User: The target is a DUF1488 family protein from Paraburkholderia.

Target sequence: MQSEIESDVAITADRQAVNFTVKVRGRPVYCSVTRQALEEWFWLPKQASDEKLLKAFFDGVNRISAVATRKSLRTGTGESRLVLEKRDFEIGI

Starting minibinder: SNRILWARLARRPDGTSYLVSVELAPGNYLVVVREADGTVVFRKPFPTEREARRAAREIARRLQ

The predicted pose of the binder on its target:
């Protein structure tokens, strides 16, 4: 299985998420990851600048891509953006 | 601090990484290139977001 984040990202207008795209089975899945998830799991400081937000995102990009791919495959791709929240990164059994 | 509207990570063959971004600034749109430690090594203003994004994509491409 091959998943890969496309190179362009954007921060949402409210600065509470990073929008990105992964390819799953050759098709784009439009995703976001919340600031809260990055703070909990990717060492983003509270009240961090946009630059630090993007650094946390790119430092964690492999795990974020994998979580997005798994969530996409489990829930299917709808017409709305797939949102990764802090709960989506919890280690489950 | 400026709002970052668009960004791309450009990784060179030698492993050096740059963050190329388009930022909203008073009166213009900035293309900014940063090294991994945050050091700004390039900054250029553009009058429109479209022009800034075009320049930023070309800079990112040439860095890779």
């Amino acid at each position: 299985m091959q998943s890969e984040i496309e190179s362009d990202v954007a921060i949402t207008a409210d600065r509470q998420a990073v929008n990105f795209t992964v390819k799953v089975r050759g098709r784009p899945v439009y995703c976001s990851v919340t600031r809260q998830a990055l703070e909990e799991w990717f060492w983003l400081p509270k009240q961090a600048s946009d630059e630090k937000l993007l650094k946390a995102f790119f430092d964690g990009v492999n795990r974020i891509s994998a979580v997005a791919t798994r969530k996409s495959l489990r829930t299917g791709t709808g017409e709305s953006r797939l949102v990764l929240e802090k709960r989506d990164f919890e280690i489950g059994i | 601090s400026n709002r970052i509207l668009w960004a791309r990570l450009a990784r060179r063959p030698d492993g050096t990484s740059y963050l190329v971004s388009v930022e909203l600034a008073p009166g213009n749109y900035l293309v900014v290139v940063r090294e991994a430690d945050g050091t700004v090594v390039f900054r250029k203003p553009f009058p429109t977001e479209r022009e800034a994004r075009r320049a930023a994509r070309e800079i990112a491409r040439r860095l890779q």

Model: All structures and effects on binding here are a model's predictions, not measurements.

User: The first step is N2F, in a binder loop. The starting design has no reliable placement on the target, so N2 has no known partner. True or false: the variant binds less tightly.

Model: True, it is predicted to bind less tightly. It also lacks a reliable placement, so contacts cannot explain why.

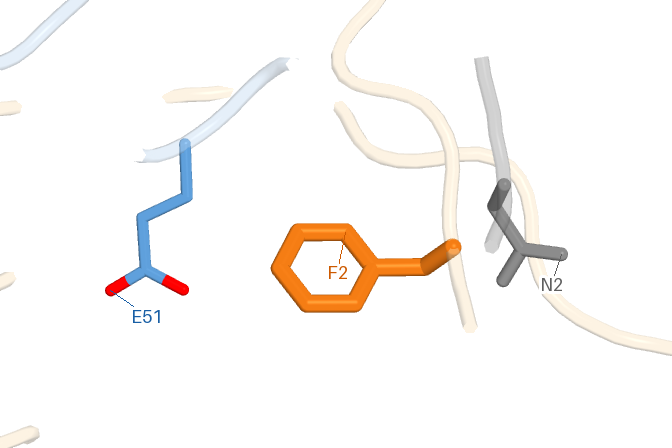
N2F near target E51, with the old side chain gray, the new one orange and target residues blue. Only one of the repeated predictions is pictured each time, with dashes for its possible hydrogen bonds; a bond that most other predictions lack is treated as absent in the text.

User: L5I and L9D change the binder's first strand, again without known partners. Is this variant worth synthesizing for tighter binding?

Model: No, it is expected to bind worse, and its position remains uncertain.

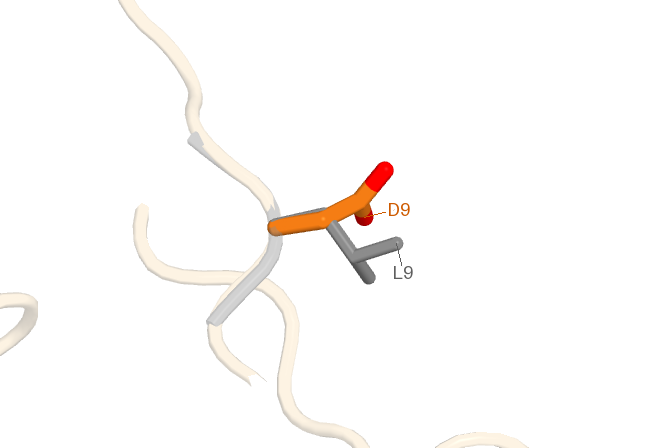
L9D, with the old binder laid onto the new pose and no target residue close enough to draw.

User: Does R8E, reversing a charge on that strand, strengthen binding?

Model: No, predicted binding weakens, with no trustworthy contacts before or after to explain it.

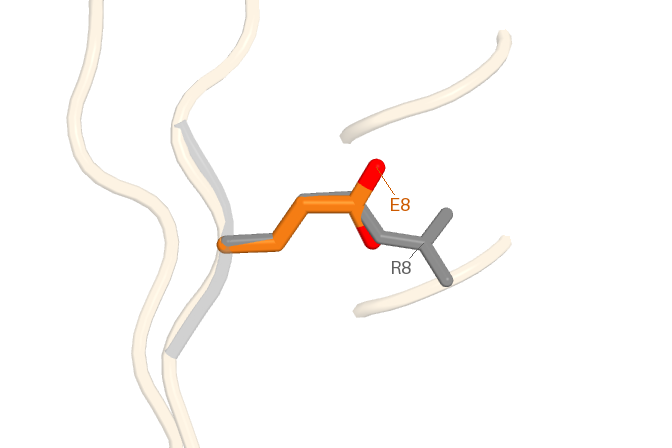
R8E, with the old binder overlaid on the new pose and no target residue in range.

User: I need something at least as good as the starting design. Does combining A7Q and R8M with R34S, on the third strand, clear that bar?

Model: No, it falls short in the model and still finds no convincing binding position.

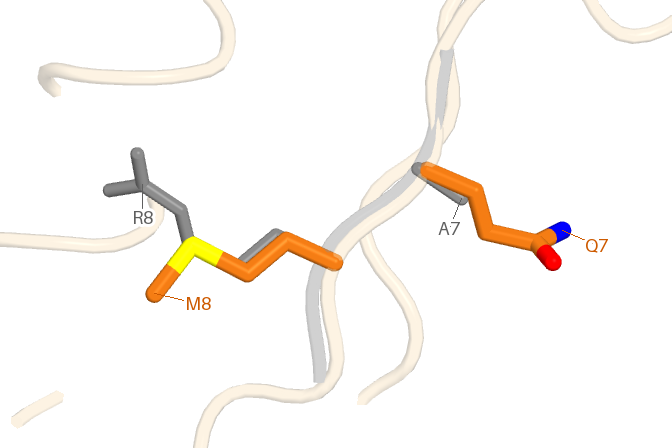
R8M and A7Q, with the old binder overlaid on the new pose and no target residue in range.

User: Next come W6R and R8M, both at first-strand positions without established contacts. True or false: this variant binds less tightly than the start.

Model: False; it is predicted to bind far more tightly and becomes the current lead, now with a well-defined interface. Binder R6 forms a salt bridge with target D8 and rests against target A10, while binder M8 lies against D8. Pairing opposite charges may anchor the strand. R8M did not rescue the previous combination, but neither replacement is tested alone here, so they share the credit.

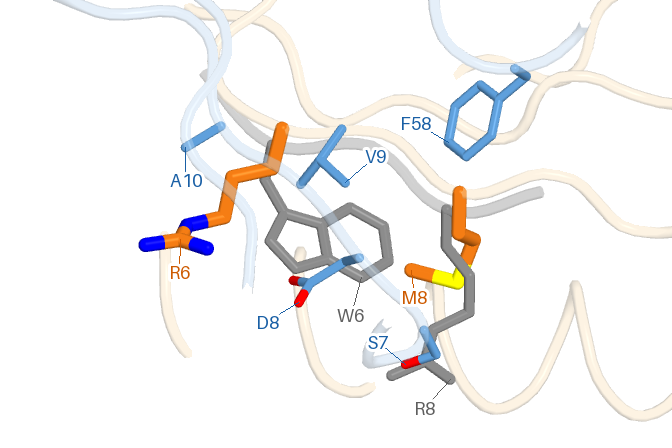
R8M and W6R with target S7, D8, V9, A10 and F58.

User: Now R3P, L19I and R34Q. Binder R3 hydrogen-bonds to the backbone of target T12 and A13 and touches A13 and R15, despite R15's like charge. Binder L19 contacts target L54 and F58, and binder R34 makes a salt bridge with target E51. Worth synthesizing?

Model: No, predicted binding is much worse, and the defined placement disappears. Proline cannot donate hydrogen bonds, glutamine lacks the charge for a salt bridge, and isoleucine reshapes a hydrophobic contact. Any of these could contribute.

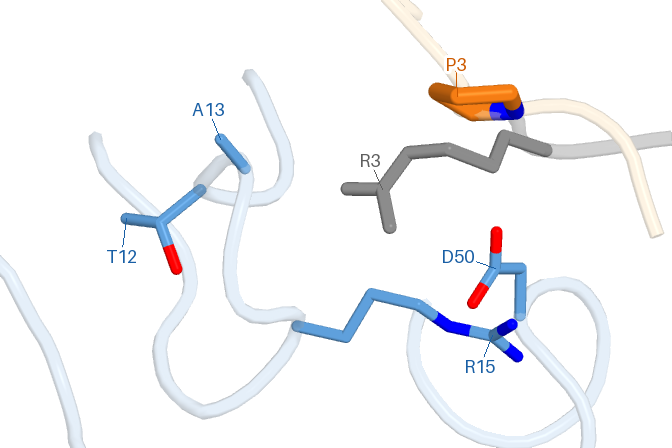
R3P with target T12, A13, R15 and D50.

User: Do L19M, E35A and E51A strengthen binding? Binder L19, on the second strand, touches target L54 and F58. The binder's loop residue E35 and its own helical E51 have no steady partners.

Model: Yes, modelled binding strengthens, and all three enter the current lead. M19 keeps the same partners, and neither alanine makes a steady contact. Binder R6 gains packing against target D8, and binder A7 against target F58, while binder I4 loses contact with target I11. Flexible methionine may fit the hydrophobic patch better, or removing negative charges may suit an acidic site; the effects cannot be separated.

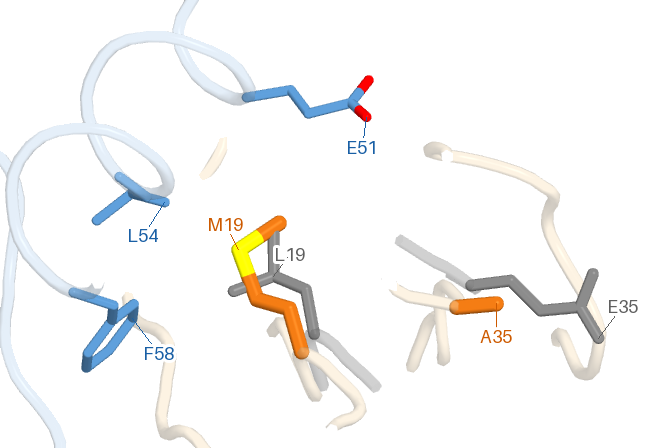
L19M and E35A with target E51, L54 and F58.

User: Binder L5 shares a backbone hydrogen bond with target I11. Does L5I at least match the current lead?

Model: No, it is predicted to fall short. That bond survives, but binder R6 loses its packing on target D8. Branching next to the backbone may nudge the strand.

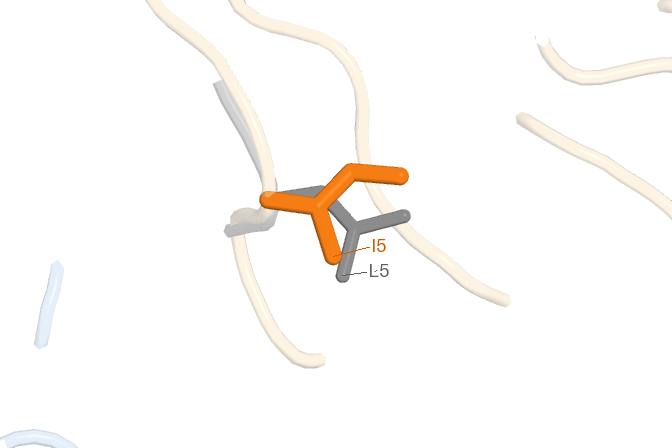
L5I, with no target residue close enough to draw.

User: Binder I4, in the loop before that strand, sits against target D50, E51 and L54, and its backbone hydrogen-bonds to D50. True or false: I4Y binds less tightly than the current lead.

Model: True, far less tightly in the prediction, with no reliable placement left. Tyrosine is probably too bulky for this spot against the target's helix.

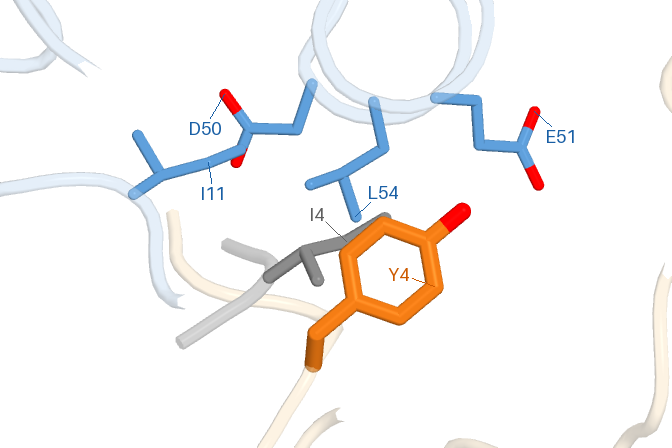
I4Y with target I11, D50, E51 and L54.

User: What about R6K with A7K? Binder R6 touches target D8 and A10 and salt-bridges to D8. Binder A7 pairs its backbone with target V9 and touches L54 and F58. Worth making?

Model: No, it is expected to bind much worse, and its position becomes uncertain. A long, charged lysine seems ill suited to alanine's hydrophobic niche, though R6K may also be responsible.

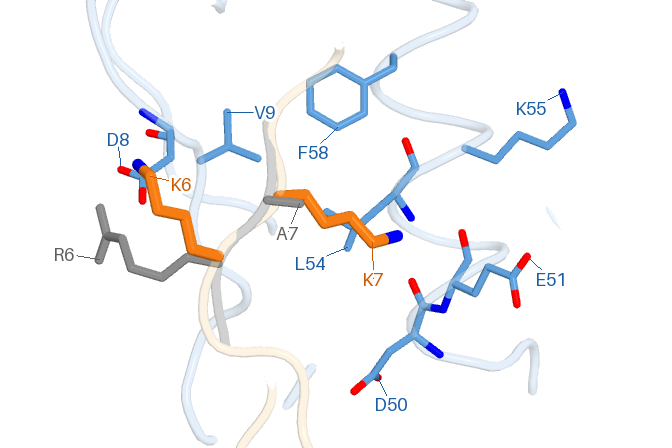
A7K and R6K laid onto the earlier design's pose, with target residues including D8, V9, L54 and F58.

User: Do R6N, L9Y and R34K strengthen binding? Binder R6 and R34 form salt bridges with target D8 and E51 respectively, and binder L9 leans on target F58.

Model: No, predicted binding drops sharply and the model cannot place the binder with confidence. Asparagine gives up the charge, tyrosine adds bulk and lysine shortens the reach, but no single cause is isolated.

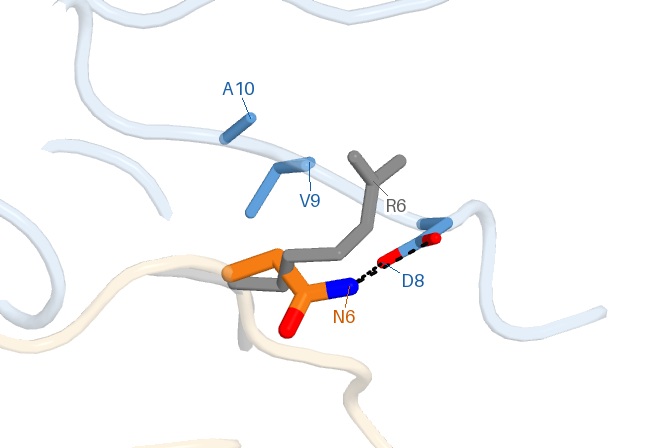
R6N with target D8, V9 and A10.

User: R6I alone changes the residue facing target D8 and A10. Is it at least as good as the current lead?

Model: No, it falls short in the model. Isoleucine still touches A10 but loses D8, so the missing salt bridge is a likely cost.

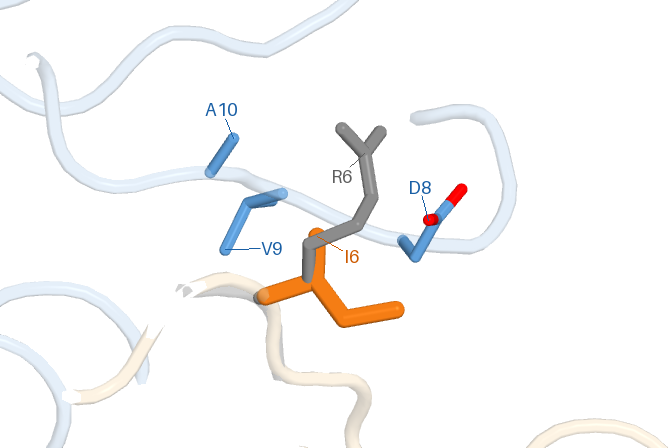
R6I with target D8, V9 and A10.

User: Binder A36, in a loop, only grazes target K55. True or false: A36P weakens binding.

Model: False; predicted binding is tighter, and A36P joins the current lead. Proline makes no steady target contact. It might stiffen the loop, but the contacts do not explain the gain.

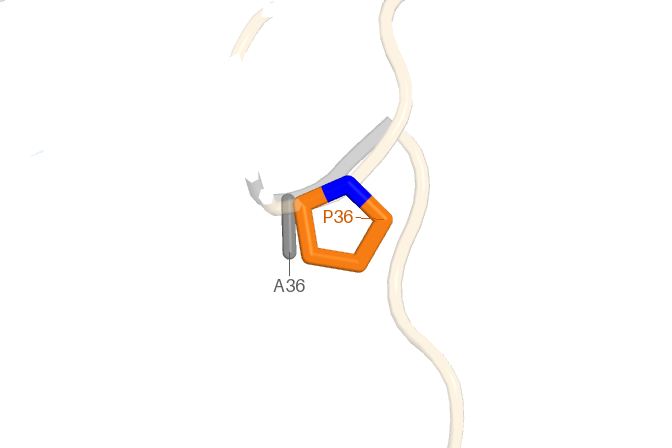
A36P, with no target residue close enough to draw.

User: Binder F42, on the fourth strand, has no consistent contact with the target. Is F42D worth synthesizing?

Model: Yes, likely so: predicted binding improves, and the current lead takes on F42D. Aspartate has no steady partner on the target either, so any benefit is presumably indirect.

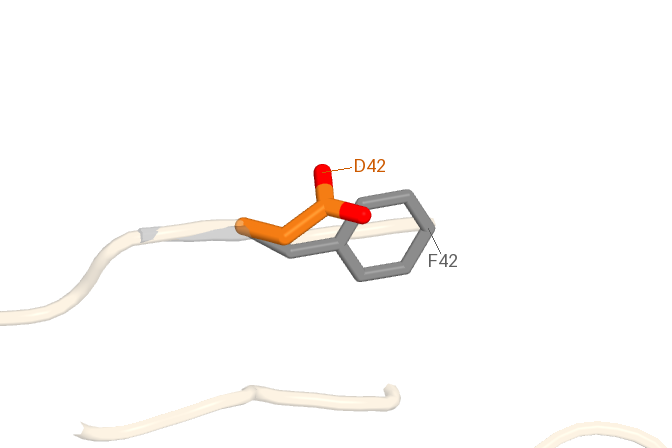
F42D, with no target residue in range.

User: Do L5Y, A7T and L9V strengthen binding? Binder L5 and A7 pair their backbones with target I11 and V9. A7 also touches target L54 and F58, and binder L9 touches F58.

Model: No, modelled binding becomes much weaker, with no dependable placement. Larger side chains at 5 and 7 may disturb the strand pairing, while valine may not reach F58. Their separate effects are unknown.

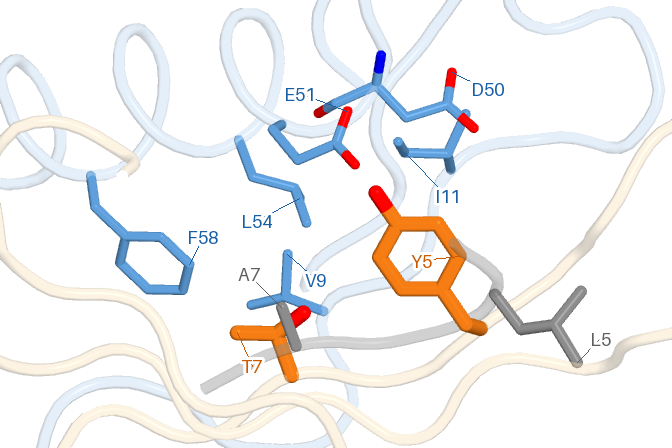
A7T and L5Y with target V9, I11, D50, E51, L54 and F58.

User: R6M puts a long, neutral side chain where arginine meets target D8 and A10. Does it hold up against the current lead?

Model: No, it is predicted to fall far short. Methionine touches D8 but loses the salt bridge and A10, and the backbone bond between binder L5 and target I11 goes too. Length alone appears insufficient.

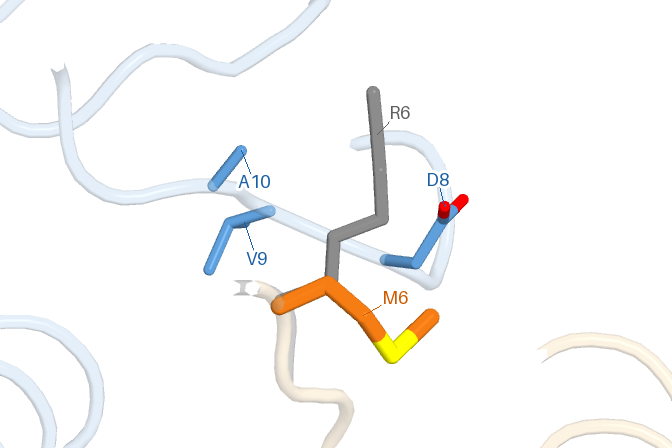
R6M with target D8, V9 and A10.

User: R6K alone keeps a positive charge at that position beside target D8 and A10. True or false: it binds less tightly than the current lead.

Model: True, much less tightly by prediction. Lysine touches A10 but makes no salt bridge with D8, and binder L5 again loses its bond to target I11. Arginine's reach and broad, hydrogen-bonding tip probably matter along with its charge.

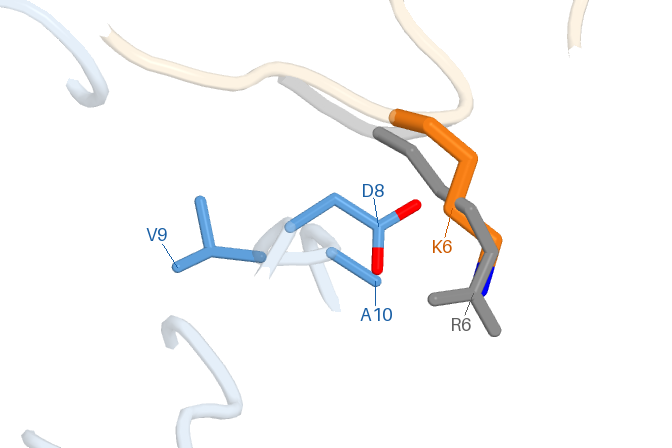
R6K with target D8, V9 and A10.

User: Which design is best overall, and what does this target want?

Model: The best carries W6R, R8M, L19M, E35A, A36P, F42D and E51A, and is predicted to bind far better than the start.

Its sequence: SNRILRAMLARRPDGTSYMVSVELAPGNYLVVVRAPDGTVVDRKPFPTERAARRAAREIARRLQ

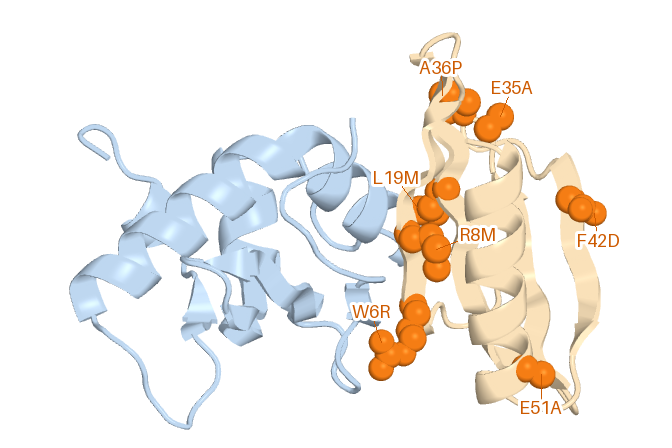
The whole final complex, target pale blue and binder pale orange, with side chains that differ from the start as orange spheres.

The predictions favor a binder strand running alongside the target's, with the backbones of binder L5 and A7 bonded to target I11 and V9. Arginine at binder position 6 has the clearest support: it pairs with target D8, and isoleucine, methionine and lysine each fare worse. Binder M8 also touches D8, while binder R53 and R34 form salt bridges with target D8 and E51. Binder R3 hydrogen-bonds to the target backbone at T12 and A13.

The target's hydrophobic patch at L54 and F58 is covered by nonpolar side chains: isoleucine at binder position 4, a small alanine at 7, leucine at 9 and methionine at 19. Away from the interface, the model prefers P36 and D42 for unclear reasons.

The predictions argue against replacing R6, putting a bulky aromatic at 4 or swapping L5 for isoleucine. Enlarging A7 or changing R3, L9 or R34 also looks risky, though that evidence comes only from combined replacements.